# Refining a nanobody against a DUF7884 domain

The surface this nanobody covers on its target, a DUF7884 domain-containing protein from Bacteria candidate phyla, is mostly helical and largely hydrophobic, with polar side chains and loop backbone along its edges. All the structures and binding effects described here come from computation, and none has been measured.

Target sequence: MGISAQRAVPILRRLFGHLPSGVAFRLWDGAPVTLGAGAPACTVVLHRPETFSRLVRDPSPLNFAEAYVEGDIDIEGDLFAAMRLANSIEDLRVSFVDRVRILLALVRG

Starting nanobody: EVQLVESGGGLVQAGESLRLSCAASGSTSIILFTGWYRQPPGKQREGVAAINFRGSTSYAESVKGRFAISKANAKNTVYLQMNSLRPEDTAVYYCKVFISPRWYWGQGTQVTVSS

Here is the predicted structure of the unmutated complex.
């Protein structure tokens, strides 16, 4: 049982909403989500809710890179945009309160 | 401890070719992304060509059909084949690689194309 795509949107906003460039996602129900301040040139495809849950429990560049190599996520679009997105992930800041809220949302979902 | 060594730059005449190399050492991890960037005199650095670990590529419009990026995974080396060079291609060329979890820049190699 995995988190619904609708419930994943607030979590993505907490993780990526502060990025200076826009980031797009396509969730496992096919829904597009655009977050951040700008117009994105690439899309992160999240194929399964279980992959999403694993990544947001430990949002590290290494965990994202492993998921990408193994095909658990895909990145579509311009590679220069993908490289900018990957660089921006290193700058993610998540408060303690937000991390608790994310973990609670994952448990309920 | 990852080090990038760029090579292959130089002075050539318009219409000639050069092949740039970017060799990564000091890591056993896969290179997820490599990009070639260039900085023309007096201008900002701009993206030229990129390749990911699966072999997908992207190119700046100004170089499509003339430049080709490729990789040799066994040597952790990425190449930029630059054909039909123009004076406008004159720049310092840099490679940038992502070897999880870090980004690395090369020192740059000068390419000068004379009329």
């Amino acid at each position: 049982m995995g988190i619904s795509a609708q419930r994943a949107v607030p979590i993505l906003r907490r993780l990526f909403g502060h990025l200076p460039s826009g980031v797009a996602f396509r969730l496992w129900d096919g829904a597009p989500v655009t977050l951040g301040a700008g117009a994105p040139a690439c899309t992160v495809v999240l194929h399964r809710p279980e992959t999403f849950s694993r990544l947001v429990r430990d949002p590290s560049p290494l965990n994202f890179a492993e998921a990408y190599v193994e095909g658990d996520i895909d990145i579509e679009g311009d590679l220069f945009a993908a490289m900018r997105l990957a660089n921006s992930i290193e700058d993610l800041r998540v408060s303690f309160v937000d991390r608790v809220r994310i973990l609670l949302a994952l448990v309920r979902g | 401890e990852v080090q990038l060594v760029e090579s292959g730059g130089g002075l050539v005449q318009a219409g000639e070719s050069l092949r740039l190399s970017c060799a990564a050492s000091g890591s056993t991890s896969i290179i997820l992304f490599t990009g070639w960037y260039r900085q023309p005199p007096g201008k900002q650095r701009e993206g030229v060509a990129a390749i990911n670990f699966r072999g997908s590529t992207s190119y700046a419009e100004s170089v499509k059909g003339r430049f080709a990026i490729s990789k040799a995974n066994a040597k952790n080396t990425v190449y930029l084949q630059m054909n039909s060079l123009r004076p406008e291609d004159t720049a310092v060329y840099y490679c940038k690689v992502f070897i999880s979890p870090r980004w690395y820049w090369g020192q740059g190699t000068q390419v000068t194309v004379s009329s």

Residues are numbered sequentially along each chain, without an antibody numbering scheme.

In the starting model, the binder's CDR1 rests L32 on target A65 and F33 against target Y68, A82 and M83. CDR2 spans target Y68, V69, L79 and F80, while framework residue Y37 also meets F80. In CDR3, W103 lies across target M83 and N87. Each mutant is made from the running best, at first this starting design, and compared with it.

## CDR2, CDR1 and the surface around target Y68

Changing F to H at position 53, together with R to S at position 102, is predicted to be unfavorable for binding. In CDR2, F53 covers target Y68 and V69, whereas the smaller, more polar histidine keeps only Y68. In CDR3, R102 grazes target E90, and serine makes no lasting contact. Binder L32 and F98 pick up target V69 and A65 respectively, but F33 loses A82 and W103 loses N87. Either reduced hydrophobic cover or the removal of a positive charge near E90 could be responsible.

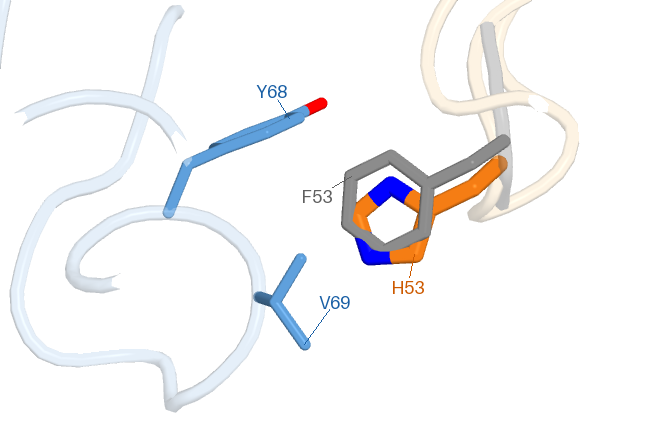
F to H at binder position 53 beside target Y68 and V69, with the old side chain in gray, the new one in orange and target residues in blue. Each close-up shows one of several predicted models, with close polar atoms joined by dashes; a bond that most other predictions lack is treated as absent in the text.

With R to N at position 54, predicted affinity for the target decreases. The CDR2 arginine hydrogen-bonds to the backbone of target Y68 and V69, at the end of a helix, while asparagine forms no stable contact. Helix ends often offer free carbonyls, and asparagine is probably too short to reach these.

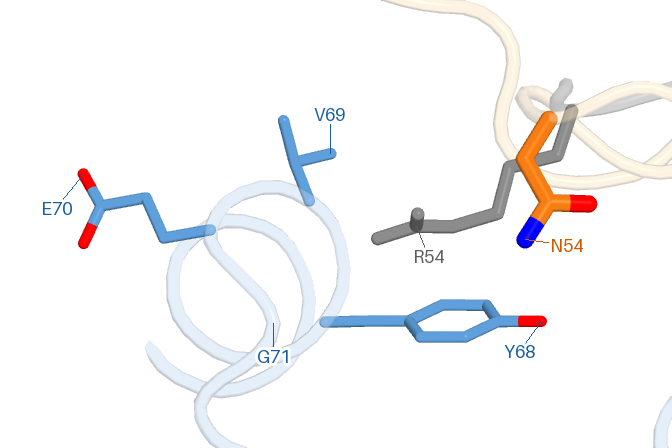
R to N at binder position 54, with target Y68, V69, E70 and G71.

The mutant with N to F at position 52 and T to I at position 57 is predicted to bind far worse than the running best. N52 hydrogen-bonds to target Y68 and leans on L79. Phenylalanine gives up that bond and presses against Y68, I75, L79 and M83, while position 57, also in CDR2, only brushes L79 with either side chain. Binder R54 gains contacts with target Y68 and I73, but F33 loses Y68 and A82. The new ring may crowd F33 out, although the pair does not isolate its effect.

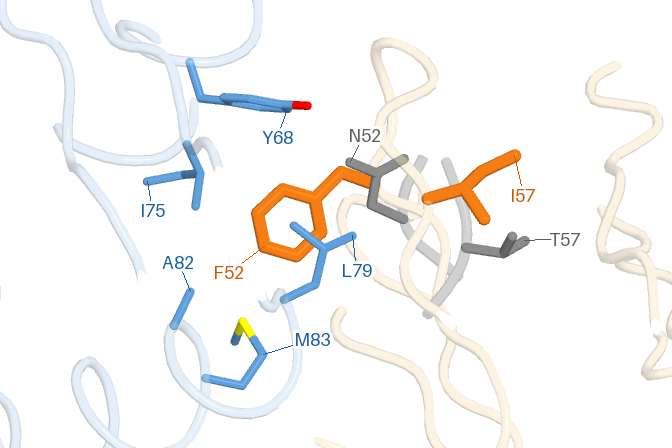
N to F at binder position 52 and T to I at position 57, with target Y68, I75, L79, A82 and M83.

Combining L to F at position 32 with R to I at position 54 is strongly unfavorable for predicted binding. The mutant cannot be placed reliably on the target, so its contacts are unknown. Isoleucine cannot make the arginine's hydrogen bonds, and phenylalanine may be too bulky where leucine meets target A65.

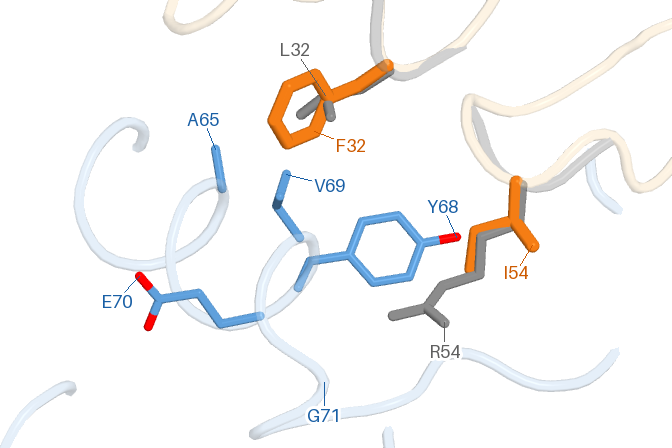
L to F at binder position 32 and R to I at position 54, laid onto the earlier design's pose beside target A65, Y68, V69, E70 and G71.

With I to G at position 30 and A to Q at position 50, predicted affinity falls sharply, and again the binding geometry is uncertain. I30 in CDR1 has only a glancing contact with target V69, but A50 in CDR2 sits against L79 and F80. A long polar glutamine plausibly fits poorly on that greasy patch, and glycine could also loosen CDR1.

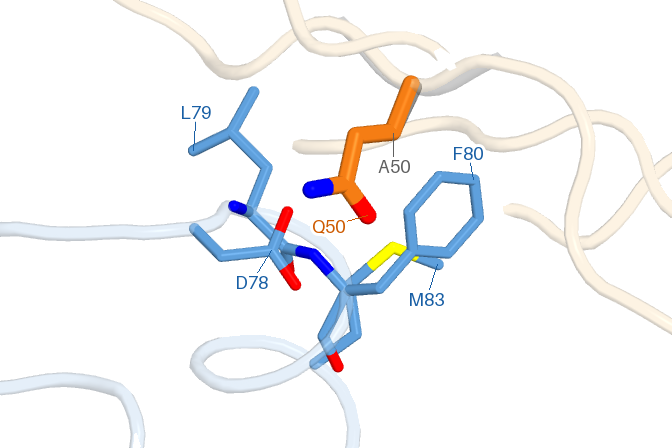
A to Q at binder position 50, laid onto the earlier design's pose beside target D78, L79, F80 and M83.

## The CDR3 edge and the patch at target L79 and F80

The mutant with P to G at position 101 is predicted to bind about as well as the running best. This CDR3 proline skims target P61, L62 and E90, and glycine still skims the first two. The ring seems to contribute little here, and the mutation is not carried forward.

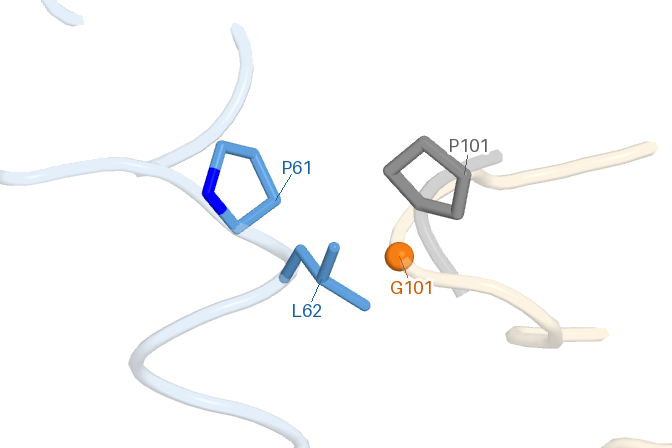
P to G at binder position 101, with target P61 and L62.

Pairing T to K at position 57 with R to G at position 102 is unfavorable for predicted binding. Lysine, like threonine, makes only marginal contact with target L79. Glycine drops the arginine's light contact with target E90, and binder F33 loses target A82. Both mutants that have removed R102 fare worse, which hints that its charge is useful, but each carries a second mutation.

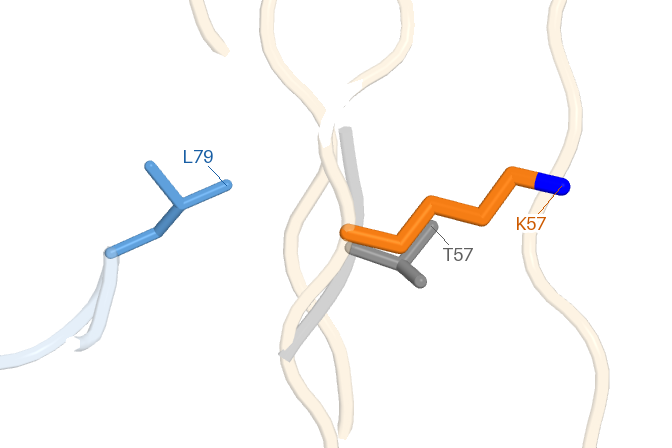
T to K at binder position 57, with target L79.

With S to F at position 58, computed affinity decreases. This CDR2 serine touches target L79 and hydrogen-bonds to its backbone. Phenylalanine spreads over target G77, D78, L79 and F80 but has no hydroxyl to make the bond. The wider contact apparently fails to repay the loss of a well-placed polar interaction.

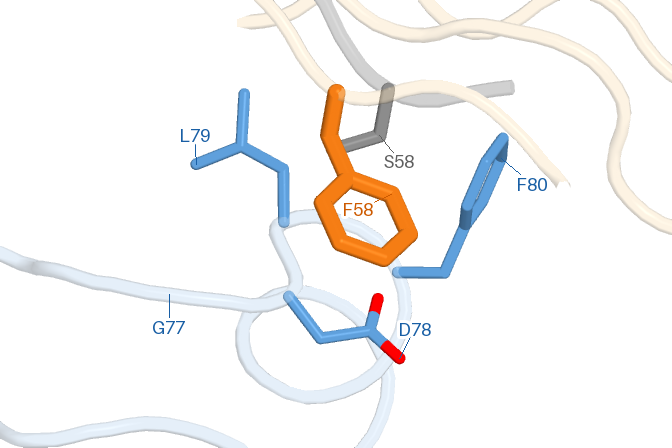
S to F at binder position 58, with target G77, D78, L79 and F80.

The mutant with G to V at position 35 is predicted to bind worse than the running best. Glycine, at the end of CDR1, lies just within reach of target M83, while valine contacts F80. Its neighbors rearrange: binder L32 moves from target A65 to V69, S58 gains F80, and F33 trades Y68 and A82 for L79. The added bulk probably changes how the binder sits, at the expense of F33.

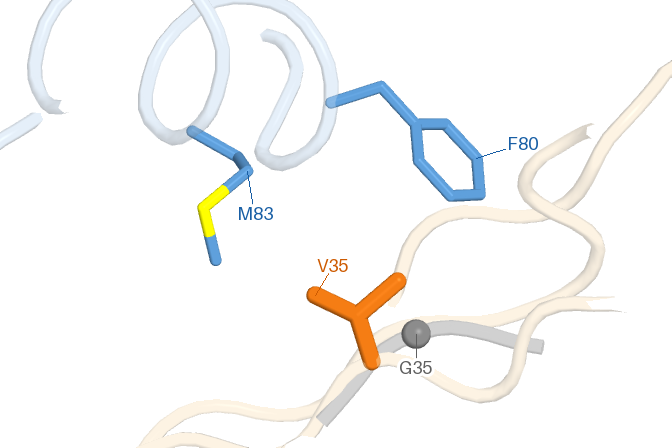
G to V at binder position 35, with target F80 and M83.

Changing F to H at position 98 is predicted to be favorable for binding. In CDR3, phenylalanine hardly reaches target E90, whereas histidine lies against it and forms a hydrogen bond. Binder P101 also settles onto target P61. A polar ring likely suits this acidic edge better than a hydrophobic one. This mutant becomes the running best.

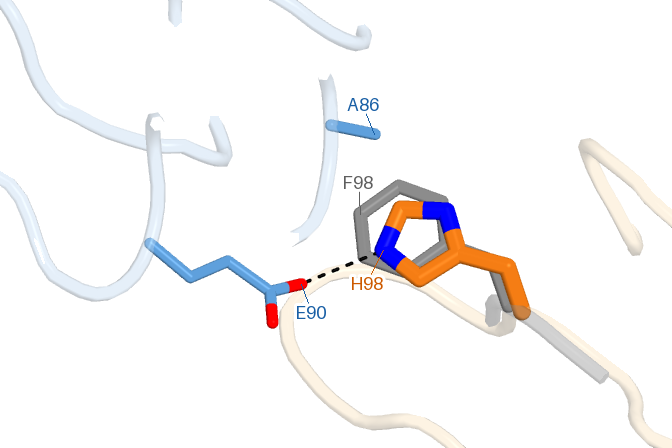
F to H at binder position 98, with target A86 and E90.

With A to F at position 50 and S to I at position 58, predicted affinity drops steeply, and the modelled complex is too uncertain to read contacts from. Isoleucine cannot supply the serine's bond to the target L79 backbone, and phenylalanine needs much more room than alanine has occupied against L79 and F80. Both a polar and a hydrophobic enlargement at position 50 have now accompanied large losses, suggesting limited space, though neither was tested alone.

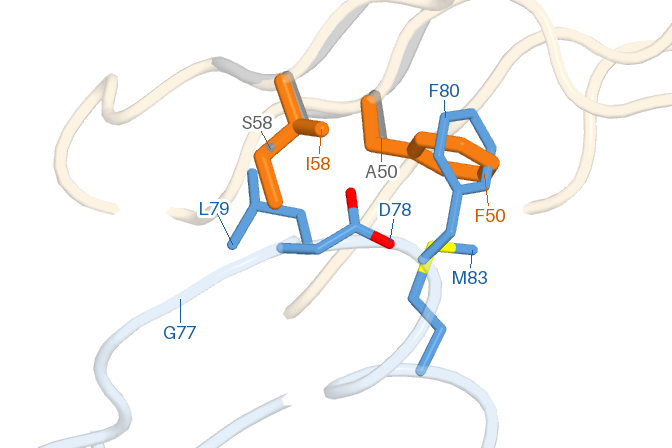
A to F at binder position 50 and S to I at position 58, laid onto the earlier design's pose beside target G77, D78, L79, F80 and M83.

## The helical face from target P61 to E90

The mutant with L to V at position 32 and P to G at position 101 is predicted to bind better than the running best. Leucine rests on target A65, while the shorter valine meets Y68 and V69. Glycine replaces the proline's contact with target P61 with faint ones to P61, L62, A65 and E90. Binder W103 gains target A86, although H98 loses its hydrogen bond to E90. Because the glycine was neutral earlier, valine is the likelier contributor, but that test preceded H98 and the contact between the two prolines. Both mutations enter the running best.

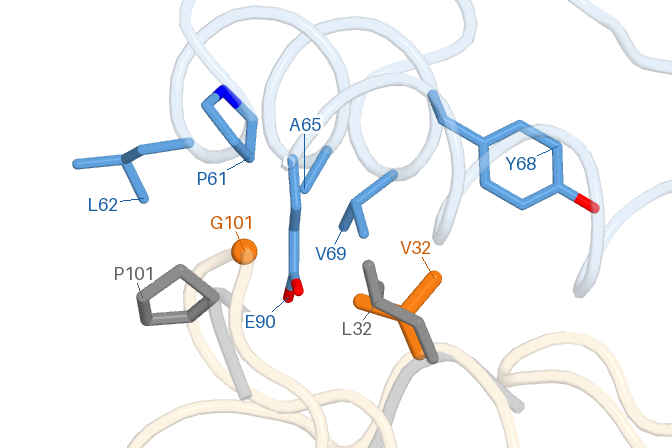
L to V at binder position 32 and P to G at position 101, with target P61, L62, A65, Y68, V69 and E90.

Changing F to L at position 53, along with S to G at position 56, is predicted to be highly unfavorable for binding. The F53 ring's cover of target Y68 and V69 gives way to a hydrogen bond between the L53 and V69 main chains. S56 only grazes target L79, whereas G56 bonds to Y68 through its own backbone. CDR2 seems to rearrange, and the new bonds may not compensate for the lost aromatic contact.

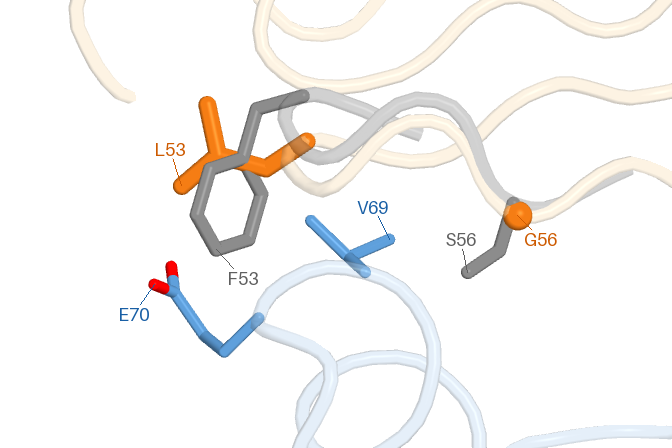
F to L at binder position 53 and S to G at position 56, with the old binder laid onto the new pose beside target V69 and E70.

With F to Y at position 53 and R to Y at position 102, predicted affinity decreases. Y53 keeps the contacts with target Y68 and V69 and adds a hydrogen bond to the Y68 backbone. Y102 lies against target P61 and E90, where arginine only brushed E90, and binder I30 gains target E66. These added contacts do not explain the decline, though the positive charge at position 102 is once more missing.

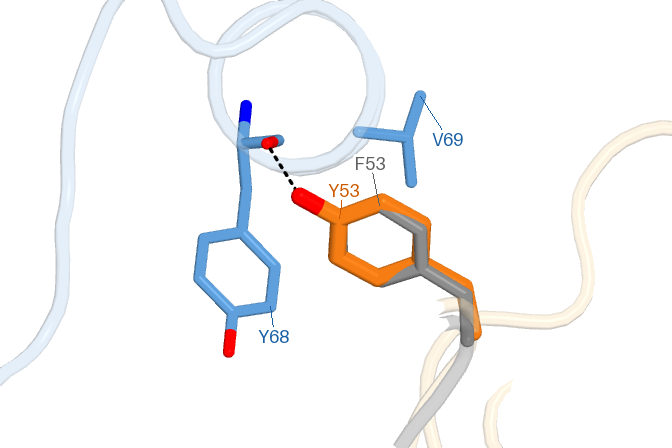
F to Y at binder position 53, with target Y68 and V69.

The mutant with N to Q at position 52 is predicted to bind far worse than the running best. Glutamine retains the hydrogen bond to target Y68 and the contact with L79, and it also presses on Y68 and bonds to the I75 backbone. Yet binder F33 loses target Y68 and A82, just as it did with F52. Since even one extra methylene has this effect, size appears critical here, probably because a larger residue displaces F33.

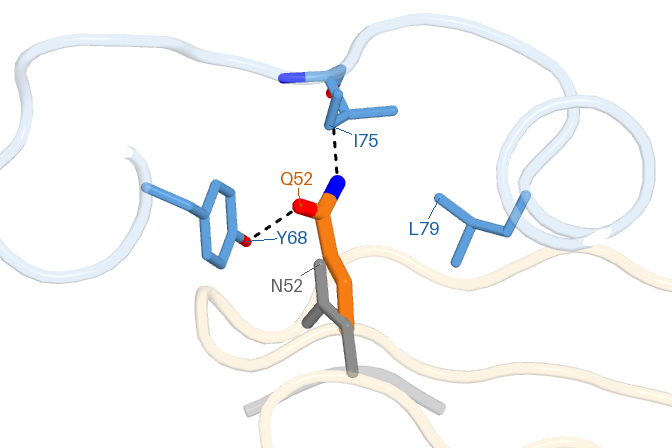
N to Q at binder position 52, with target Y68, I75 and L79.

Combining S to I at position 56 with W to F at position 103 is favorable for predicted binding. Isoleucine, like serine, stays at the fringe of target L79. Phenylalanine keeps the tryptophan's contacts with target M83, A86 and N87, while binder K96 now leans on M83 and hydrogen-bonds to N87. The smaller ring may make room for the lysine, although neither mutation was tested alone. Both are carried forward.

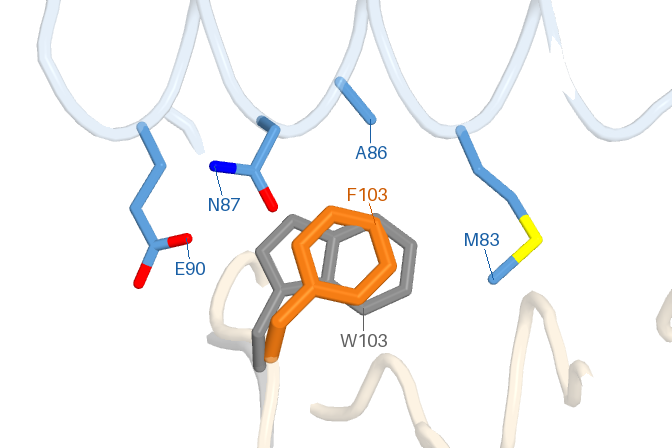
W to F at binder position 103, with target M83, A86, N87 and E90.

## The assembled interface

The best design overall carries L to V at position 32, S to I at position 56, F to H at position 98, P to G at position 101 and W to F at position 103. It is predicted to bind far better than the starting nanobody, and its interface is modelled with confidence.

Final nanobody: EVQLVESGGGLVQAGESLRLSCAASGSTSIIVFTGWYRQPPGKQREGVAAINFRGITSYAESVKGRFAISKANAKNTVYLQMNSLRPEDTAVYYCKVHISGRFYWGQGTQVTVSS

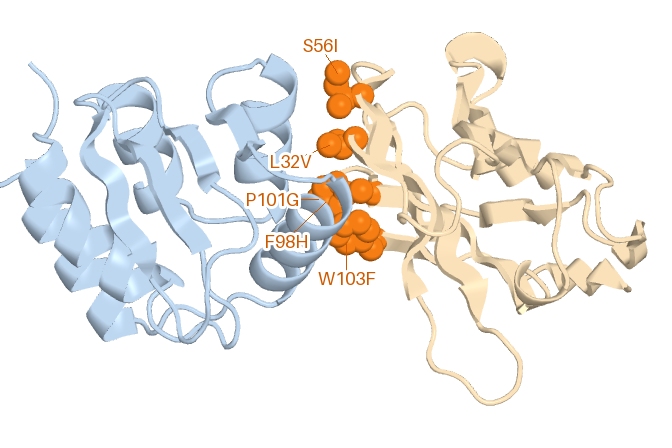
The whole final complex, with the target in pale blue, the binder in pale orange and the side chains that differ from the start as orange spheres.

## What this target wants

The predictions favor close hydrophobic cover of two neighboring patches. Target Y68 and V69 take binder V32 and F53, with I30 alongside. Target L79, F80 and M83 are shared among binder Y37, A50, S58 and F103. Binder F33 bridges the patches, and every mutant seen to break its contact with target A82 has lower predicted affinity.

Among polar residues, the models favor short side chains that fit precisely: binder N52 for target Y68, and binder S58 for the target L79 backbone. Binder K96 adds a bond to target N87. Arginine is preferred to asparagine at binder position 54, and histidine to phenylalanine at 98, although their hydrogen bonds are not among the final model's main contacts. Keeping binder R102 near target E90 looks prudent, on evidence from paired mutations only.

The predictions argue against enlarging binder positions 35, 52 and 58, and probably 50, and more tentatively against replacing F53. On this surface, extra contacts seem to count for little when they displace F33 or cost a well-placed hydrogen bond.